# Fitting a nanobody to a greasy helix with a charged rim

The patch of target in this design problem asks for two kinds of chemistry at once. Much of it is nonpolar and finely textured: a proline-bearing loop beside a helix face lined with alanines, a valine and a tryptophan. Large side chains can find plenty to touch there, but they can also run out of room. At the rim sit acidic residues, which call for polar or positively charged partners. A good binder has to serve both areas from one pose.

The target is a DUF5655 domain-containing protein from Actinomycetes, and the chain used here may be just one domain of it. The binder is a nanobody, numbered sequentially along the chain shown. Every structure and binding effect below is computed, not measured, and any of them may be mistaken.

Target sequence: MSAILDGMPTRWTCPRCDREFARAGQGHTCVPGCTVEETFAGKAPWQRSVYDAVLEHLRTLGDVHEDAVKVGVFLKRDRKLAELRPRSRDVLVYLWLPSPVETARIAPASWASGPRVGHKLSLRAVSDVDDEVRGWLTAAFAVS

Starting nanobody: EVQLVESGGGLVQAGGSLRLSCVASGITVETSFLAWYRQPPGNERDWVATIYKDVILYADSVKGRFTVSRDNAKNTLYLQMNSLEPEDTATYYCWDLRYTIWGQGTLVTVSS

Folding the sequences together gives this model.
Amino acid sequence: MSAILDGMPTRWTCPRCDREFARAGQGHTCVPGCTVEETFAGKAPWQRSVYDAVLEHLRTLGDVHEDAVKVGVFLKRDRKLAELRPRSRDVLVYLWLPSPVETARIAPASWASGPRVGHKLSLRAVSDVDDEVRGWLTAAFAVS
Amino acid sequence: EVQLVESGGGLVQAGGSLRLSCVASGITVETSFLAWYRQPPGNERDWVATIYKDVILYADSVKGRFTVSRDNAKNTLYLQMNSLEPEDTATYYCWDLRYTIWGQGTLVTVSS
């Protein structure tokens, strides 16, 4: 019954995990949220630098919600645009793109389906966040 | 073979207008995810605008002044630039997501 304001979407907070989602009752892996600092605790400083470089680019495009859990950070607008997971030897990045893209650096994920296609790529240094990666981040942002 | 070829750049006075073209081959502009970027002298490339199906998005710095459109019959993407400012001086590039390719660019110079 209530239209809150000018047609803007209302985000839902899961009462179990206290994380925010686009739709009430949205299916998700219900795990506790944390801070981005906690996600990167005990990880190499270069991995945090990769995360920061990704965010720096995305923030030139607009607002992004950082939804951190212990193993990684989901980056969201109306829907998830990316997920970053610091691992022992890389920062694994998932991106949701409007069409399949396959190069030496990025490929559709095997589980990906739907109108947006999930992709994965591995970043191993801050310098890997280059024009090519920023182009993919911009595309993910544009369709999120 | 996929190619993107930009044209229409030039010298224009502040407040003026230009229309840039990007002729595509090897892809279909109607169904492709395409974007305009620009690279000011001595700077990195900045996103300008995106078009994909019915979705069109603009960078805040160009909203209300720039309009993206396409002519599917000519397989061409356009950027109409109005109320140009000296800060719009840059080489403008067309970009395709699927093949991650750029055109050669077209230089726009806006004089005060």
């Amino acid at each position: 019954m209530s239209a809150i304001l000018d047609g803007m979407p209302t985000r839902w907070t899961c009462p179990r995990c206290d994380r925010e989602f686009a739709r009430a009752g949205q299916g998700h892996t219900c795990v506790p949220g944390c801070t981005v600092e906690e996600t990167f605790a005990g990880k190499a400083p270069w991995q945090r630098s990769v995360y920061d470089a990704v965010l720096e680019h995305l923030r030139t495009l607009g607002d992004v919600h950082e939804d951190a859990v212990k193993v990684g950070v989901f980056l969201k607008r109306d829907r998830k645009l990316a997920e970053l997971r610091p691992r022992s030897r890389d920062v694994l990045v998932y991106l949701w793109l409007p069409s399949p893209v396959e190069t030496a650096r990025i490929a559709p994920a095997s589980w990906a389906s739907g109108p947006r296609v999930g992709h994965k790529l591995s970043l191993r240094a801050v310098s890997d966040v280059d024009d090519e990666v920023r182009g993919w981040l911009t595309a993910a942002f544009a369709v999120s | 073979e996929v190619q993107l070829v930009e044209s229409g750049g030039g010298l224009v006075q502040a407040g003026g207008s230009l229309r840039l073209s990007c002729v595509a081959s090897g892809i279909t502009v109607e169904t492709s995810f395409l974007a305009w970027y620009r690279q000011p002298p001595g700077n990195e490339r900045d996103w300008v605008a995106t078009i994909y199906k019915d979705v069109i998005l603009y960078a805040d710095s160009v909203k209300g002044r720039f309009t993206v459109s396409r002519d599917n019959a000519k397989n061409t993407l356009y950027l109409q630039m109005n109320s140009l400012e000296p800060e719009d001086t840059a080489t403008y590039y067309c970009w395709d997501l699927r093949y991650t390719i750029w055109g050669q660019g077209t230089l726009v110079t806006v004089s005060s």

In the starting model, the binder's Phe33 (CDR1), Tyr52 (CDR2) and Leu97 (CDR3) all meet the target's Pro98. Thr50 and Leu57 touch Ala142, Trp95 lies against Gly135 and Ala139, and Thr100 reaches Glu132 and Trp136. Each variant below is compared with the parent sequence, meaning the best design so far.

## The proline loop and the alanine face

Q: What happens when CDR1 takes the swap Phe33→Ile?

A: It underperforms in silico by a wide margin, so Phe33 stays. Phe33 rests on the target's Pro98, Ala139 and Val143, whereas the model finds no trustworthy placement for Ile33. Isoleucine is shorter than phenylalanine, so it may fill this nonpolar spot less well.

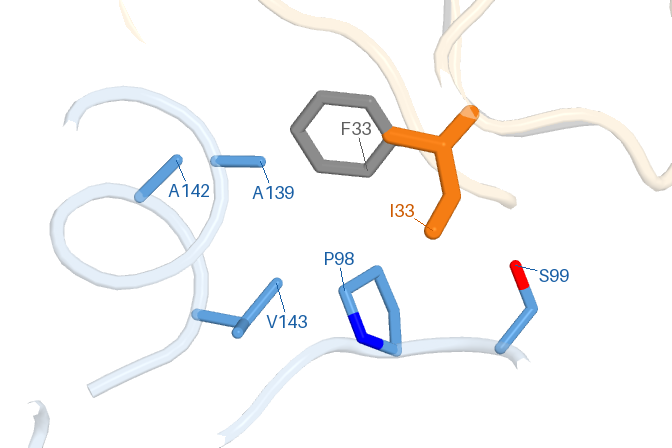
Phe33→Ile laid onto the earlier design's pose, near the target's Pro98, Ser99, Ala139, Ala142 and Val143; the old side chain is gray, the new one orange and the target blue. In every panel, a dashed line is a polar contact in that particular model; only those that persist from model to model count as bonds in the text.

Q: How does the parent sequence respond to Tyr52→Val in CDR2 together with Thr100→Ser in CDR3?

A: This variant outperforms it in silico, and both swaps are carried forward. Tyr52 met only the target's Pro98; Val52 meets Pro98, Ala139 and Ala142. Ser100 gives up Trp136 but gains a hydrogen bond to Glu132. The whole pose also shifts, and binder Leu97 leaves Pro98 and Val101. Valine's smaller size may suit the alanines, though the two swaps can't be credited separately.

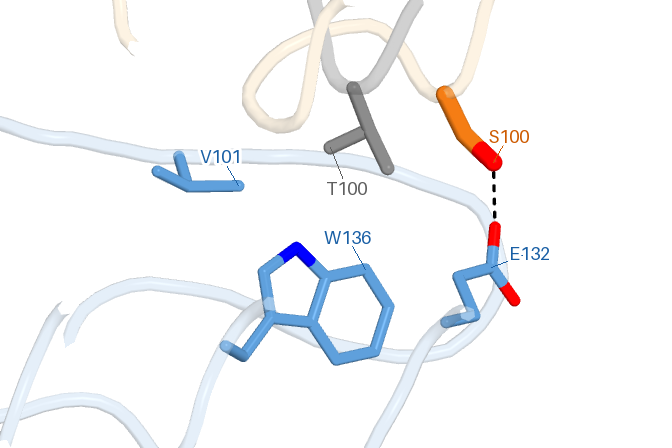
Thr100→Ser, with the target's Val101, Glu132 and Trp136.

Q: Can CDR2 take Val52→Tyr and Val55→Thr?

A: The pair is computed to be unfavorable, plainly so, and the parent sequence stands. Tyr52 keeps Pro98 but loses Ala139 and Ala142, while Thr55 loses Val55's steady contact with Ala142. A new salt bridge from the binder's Glu44 to the target's Arg134 doesn't make up the difference. Threonine is more polar than valine, which may suit an alanine neighbor less, but the swaps aren't separated.

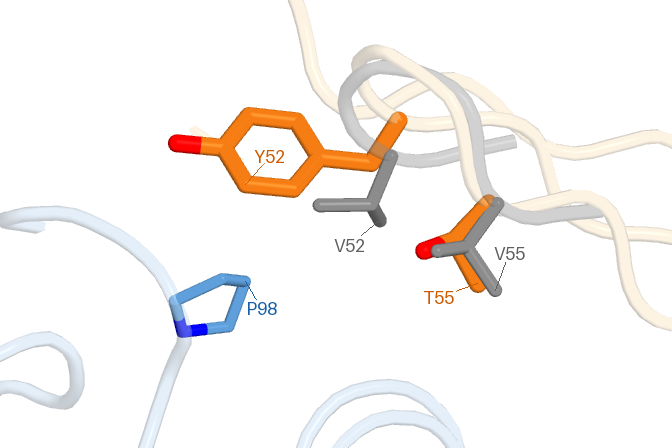
Val52→Tyr and Val55→Thr, with the old binder laid onto the new pose, near the target's Pro98.

## The helix around Trp136 and Thr138

Q: What do larger aromatic residues do in two loops at once, with Val52→Trp and Leu97→Tyr?

A: They underperform in silico, and by a lot; neither is kept. Val52 had touched Pro98, Ala139 and Ala142, and Leu97 had touched Trp136 and Ala139 while its backbone hydrogen-bonded to Trp136. The model no longer places either new side chain reliably. Both are bulkier than what they replace, so crowding is a possible reason.

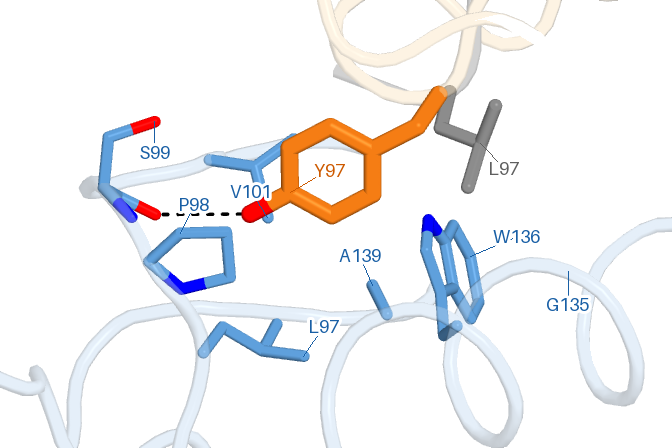
Leu97→Tyr, with the target's Leu97, Pro98, Ser99, Val101, Gly135, Trp136 and Ala139.

Q: Is Thr50→Asn, at the start of CDR2, a useful swap?

A: It is computed to be strongly unfavorable, and Thr50 remains. In the parent sequence Thr50 sits against the target's Thr138; Asn50 has no dependable pose to compare. Asparagine is more polar and lacks threonine's methyl group, which may matter at this close-packed spot.

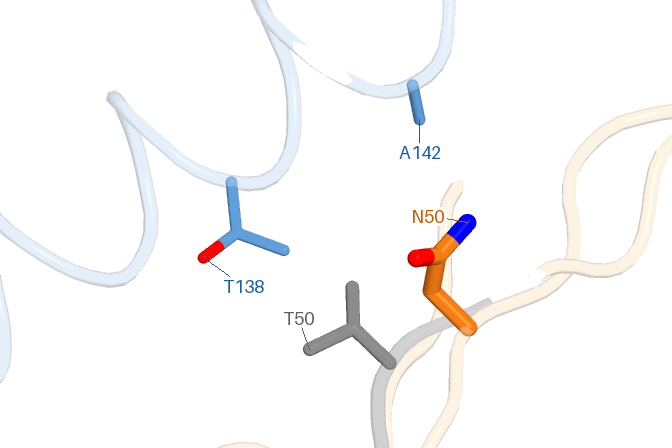
Thr50→Asn, with the target's Thr138 and Ala142.

Q: Leu97 lies on the target's Trp136 and Ala139. What does Leu97→Trp do?

A: This variant falls plainly short of the parent sequence in silico, so the leucine is retained. Trp97 touches more of the target than Leu97 did, adding Leu97, Pro98 and Val101 on the target side, and it keeps the backbone hydrogen bond to Trp136. The contacts therefore don't explain the result. The sheer size of tryptophan may carry a cost they don't show.

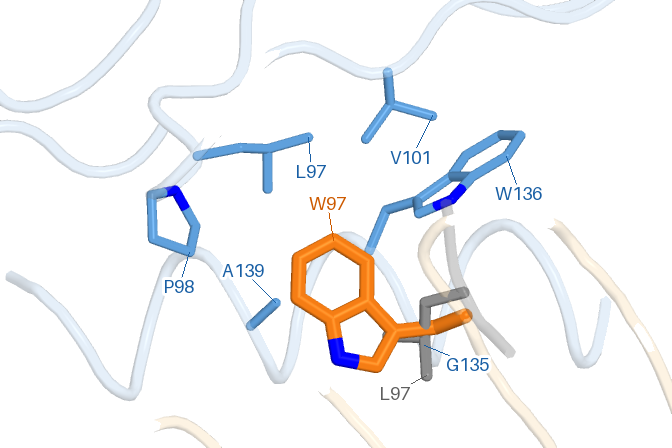
Leu97→Trp, with the target's Leu97, Pro98, Val101, Gly135, Trp136 and Ala139.

Q: What if the same two loops change together through Val52→Phe and Leu97→Ile?

A: The combination underperforms in silico by a large margin and is dropped. Phe52 holds Pro98 and gains Val143 but loses Ala139 and Ala142. Ile97 touches more residues than Leu97 did, yet its backbone hydrogen bond to Trp136 is gone. Phenylalanine's bulk may fit poorly beside the alanines, but the model can't say which swap does the harm.

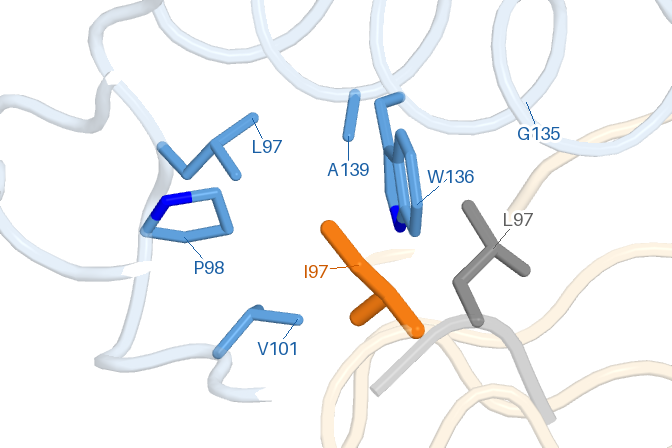
Leu97→Ile, with the target's Leu97, Pro98, Val101, Gly135, Trp136 and Ala139.

## From Pro98 to the acidic rim

Q: How do Lys53→Arg in CDR2 and Ser100→Thr in CDR3 fare together?

A: They are computed to be unfavorable, to a plain degree, so Lys53 and Ser100 stay. Lys53 only grazes Pro98, while Arg53's side chain hydrogen-bonds to the backbone of Pro98 and Pro115. Thr100 touches Glu132 and Trp136 but loses Ser100's hydrogen bond to Glu132. That lost polar contact may outweigh the arginine's gains, though the pair leaves this open.

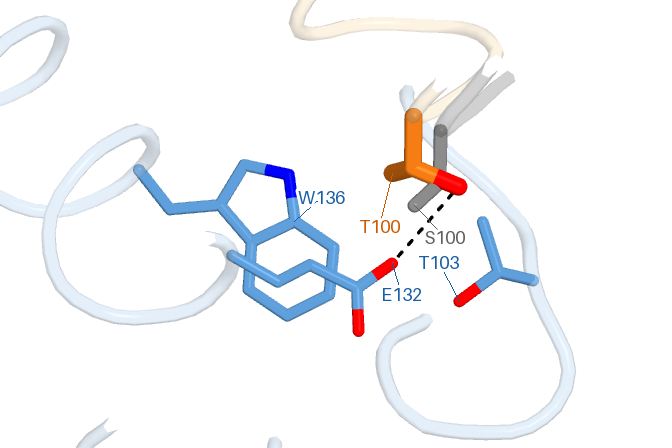
Ser100→Thr, with the target's Thr103, Glu132 and Trp136.

Q: What does trimming CDR3 with Leu97→Ala do?

A: It outperforms the parent sequence in silico, and Ala97 becomes part of the new parent. The side chain gives up its contacts with Trp136 and Ala139, but the backbone hydrogen bond to Trp136 survives. Nearby, the binder's Trp95 now lies on Trp136. A smaller residue may simply leave more room here, and as the only swap, it accounts for the computed gain.

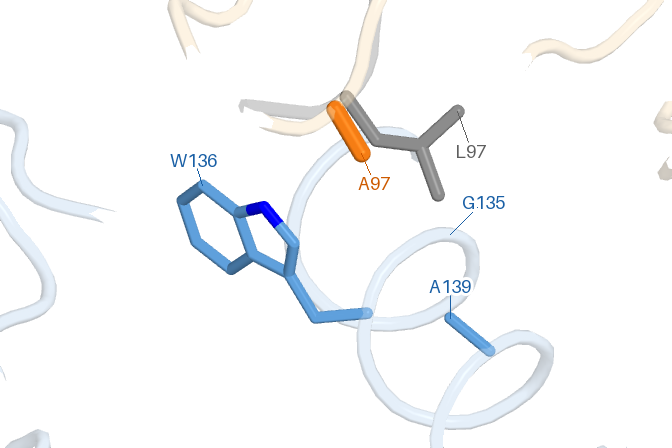
Leu97→Ala, with the target's Gly135, Trp136 and Ala139.

Q: Does the site accept positive charge through Phe33→Arg and Ala97→Lys?

A: The variant is computed to be highly unfavorable, and the parent sequence is unchanged. Phe33 had been resting on Pro98, Ser99 and Val101, and Ala97 had supplied its backbone hydrogen bond to Trp136. With the two charged residues, no placement is reliable. Charged side chains are a likely mismatch for such nonpolar surroundings.

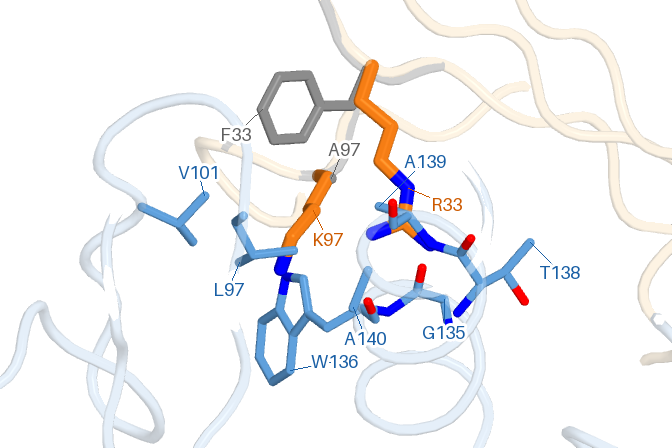
Phe33→Arg and Ala97→Lys laid onto the earlier design's pose, with the target's Leu97, Val101, Gly135, Trp136, Thr138, Ala139 and Ala140.

Q: Can a smaller aromatic residue stand in for the CDR3 tryptophan, through Trp95→Tyr?

A: In silico it plainly underperforms, so Trp95 stays. Trp95 lies against the target's Glu132, Gly135 and Trp136; Tyr95 only brushes Glu132. The binder's Tyr37 and Arg45 also lose their polar contacts with Asp131. Tyrosine's smaller ring system may cover too little of this surface.

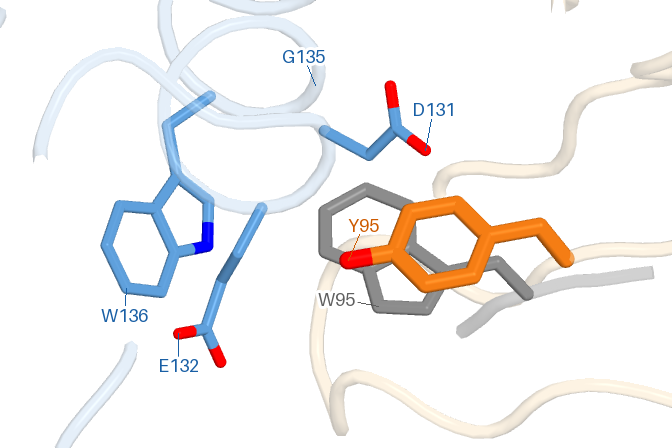
Trp95→Tyr, with the target's Asp131, Glu132, Gly135 and Trp136.

Q: What follows from enlarging one CDR3 position and stripping another, with Ala97→Phe and Tyr99→Gly?

A: The result is far behind the parent sequence in silico, and neither swap is kept. Phe97 gains Pro98, Val101, Trp136 and Ala139 and keeps the backbone hydrogen bond to Trp136. Gly99 loses the faint touch Tyr99 had on Thr103. Meanwhile, binder Trp95 lets go of Trp136. The added bulk at 97 may be displacing its neighbors, but Tyr99→Gly could contribute too.

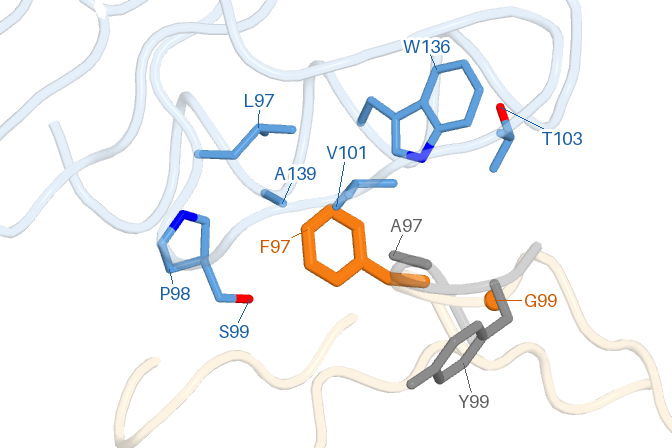
Ala97→Phe and Tyr99→Gly, with the target's Leu97, Pro98, Ser99, Val101, Thr103, Trp136 and Ala139.

## Where the three CDR loops converge

Q: What is the effect of Phe33→Met in CDR1 with Lys53→Leu in CDR2?

A: This pair is computed to be favorable, outperforming the parent sequence plainly, and both swaps are carried forward. Met33 touches the target's Leu97 and Pro98, giving up Ser99 and Val101. Leu53 stays on Pro98, and Val52 gains Val143. An uncharged, nonpolar leucine may suit proline better than lysine does, but the contacts can't apportion the gain.

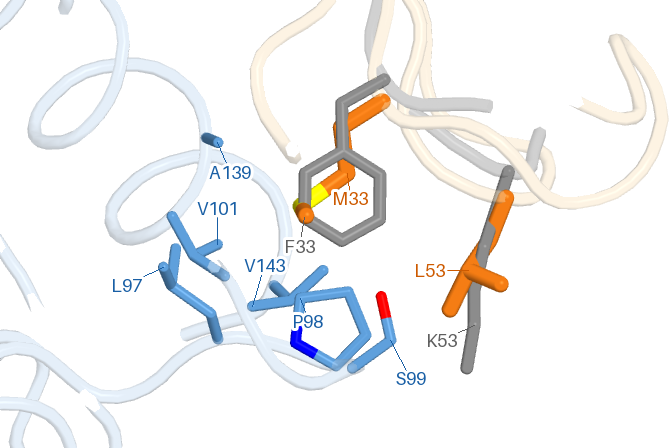
Phe33→Met and Lys53→Leu, with the target's Leu97, Pro98, Ser99, Val101, Ala139 and Val143.

Q: How does the design take Val52→Glu alongside Ser100→His?

A: Very badly in silico: the variant underperforms by a wide margin, and Val52 and Ser100 remain. Val52 spans Pro98, Ala139, Ala142 and Val143, and Ser100 hydrogen-bonds to Glu132. The new residues have no reliable pose. Glutamate's negative charge is a probable misfit among those nonpolar residues, though histidine may also play a part.

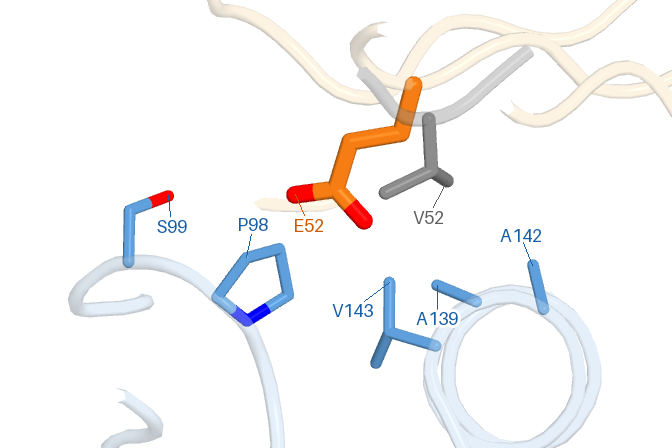
Val52→Glu laid onto the earlier design's pose, with the target's Pro98, Ser99, Ala139, Ala142 and Val143.

Q: What if CDR3 takes Ala97→Asn and Ser100→Gly?

A: Computed to be severely unfavorable, this pair is set aside. The parent sequence has Ala97's backbone hydrogen bond to Trp136 and Ser100's contact with Glu132, but the model can't settle the variant convincingly. Glycine has no side chain to offer Glu132, a possible factor, while the effect of Asn97 can't be isolated.

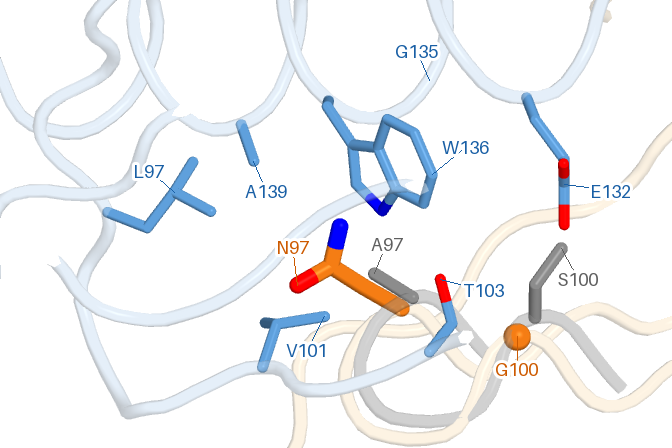
Ala97→Asn and Ser100→Gly, with the target's Leu97, Val101, Thr103, Glu132, Gly135, Trp136 and Ala139.

Q: Met33→Phe restores the original CDR1 residue. How does it do beside Trp95→Asn?

A: Together they underperform in silico by a large amount, so Met33 and Trp95 stay. Met33 had touched the target's Leu97 and Pro98, and Trp95 had covered Gly135 and Trp136. No trustworthy pose replaces them. Asparagine is small and polar where a broad aromatic residue had been, a plausible cause, but this says little about Phe33 itself.

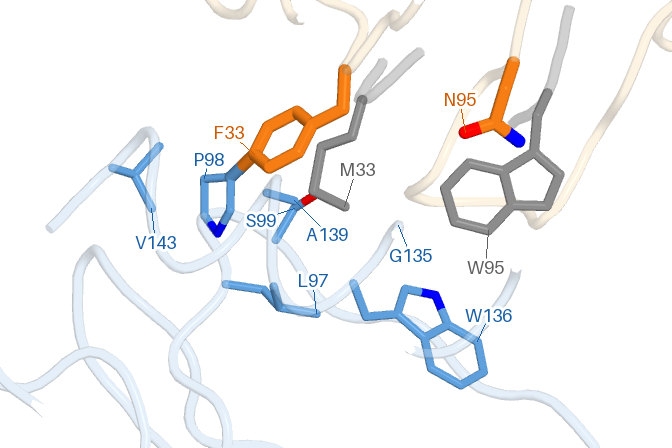
Met33→Phe and Trp95→Asn, with the target's Leu97, Pro98, Ser99, Gly135, Trp136, Ala139 and Val143.

Q: What does Val52→Glu do when its partner is Tyr99→Arg?

A: The variant is computed to be far less favorable than the parent sequence, which is kept. Here the pose can be read: Glu52 retains Pro98 but loses Ala139, Ala142 and Val143. Arg99 merely grazes Thr103, much as Tyr99 did. A charged residue facing alanines and valine is the likelier problem, though not a proven one.

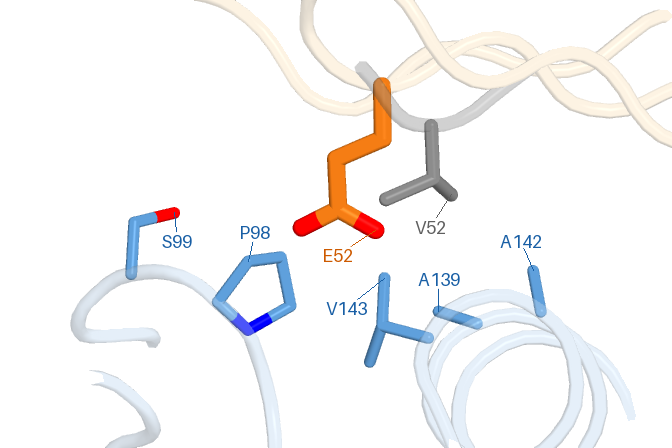
Val52→Glu, with the target's Pro98, Ser99, Ala139, Ala142 and Val143.

Q: And Tyr99→Val with Ser100→Thr?

A: In silico the pair plainly underperforms, and it is not adopted. Val99 trades a faint touch on Thr103 for one on Glu132. Thr100 only skims Thr103 and Glu132, without Ser100's hydrogen bond to Glu132. Losing that bond may matter more than the new contacts made by Met33 and Ala97, but the swaps remain entangled.

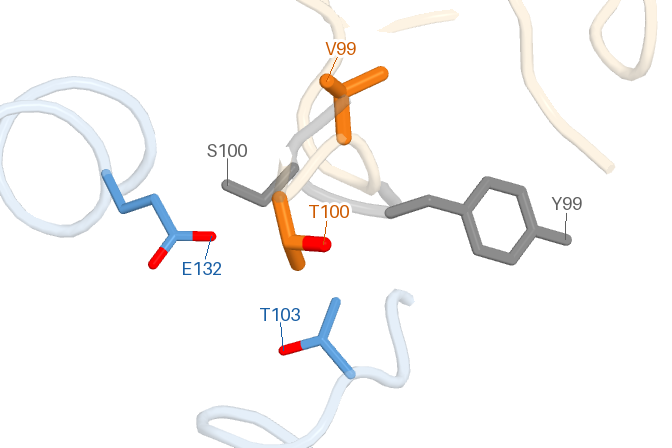
Ser100→Thr and Tyr99→Val, with the old binder laid onto the new pose, near the target's Thr103 and Glu132.

## The assembled interface

The best design overall is the parent sequence carrying Met33, Val52, Leu53, Ala97 and Ser100. It is predicted to bind far better than the starting nanobody.

Final nanobody: EVQLVESGGGLVQAGGSLRLSCVASGITVETSMLAWYRQPPGNERDWVATIVLDVILYADSVKGRFTVSRDNAKNTLYLQMNSLEPEDTATYYCWDARYSIWGQGTLVTVSS

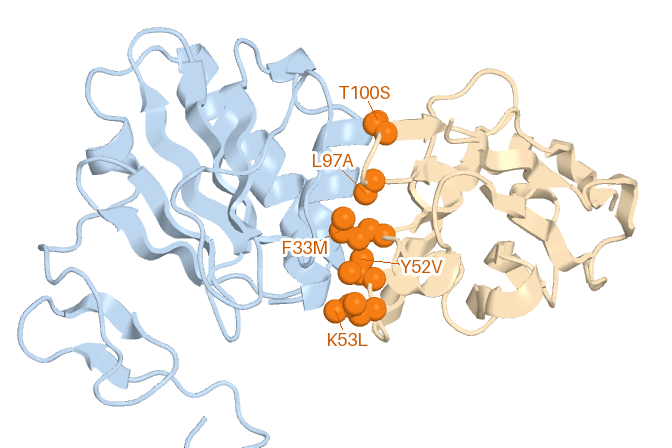
The whole final complex, with the target pale blue, the binder pale orange and the side chains that differ from the start shown as orange spheres.

## What this target wants from a binder

The predictions favor a compact nonpolar residue at binder position 52, against the target's Pro98, Ala139, Ala142 and Val143. Valine is the best found; tyrosine, tryptophan, phenylalanine and glutamate all do worse, though always alongside another swap. Position 55 probably wants to stay nonpolar, and Thr50 is best left alone, since asparagine by itself is strongly unfavorable.

At position 97, small is favored. Alanine beats leucine on its own and keeps the backbone hydrogen bond to Trp136, whereas tryptophan does worse despite touching more. More contacts, then, don't guarantee a better prediction. Position 95 wants tryptophan's broad surface against Gly135 and Trp136.

Near Pro98, methionine at 33 and leucine at 53 are favored as a pair. Isoleucine at 33 does poorly on its own, and arginine there looks risky.

At the acidic rim, serine at 100 is the best choice so far, hydrogen-bonding to Glu132; threonine, histidine and glycine all appear in weaker combinations. In the final model, framework residues Tyr37 and Arg45 hold Asp131, so those polar contacts seem worth preserving. The main things to avoid are charge against the alanine face and bulk at positions 52 and 97.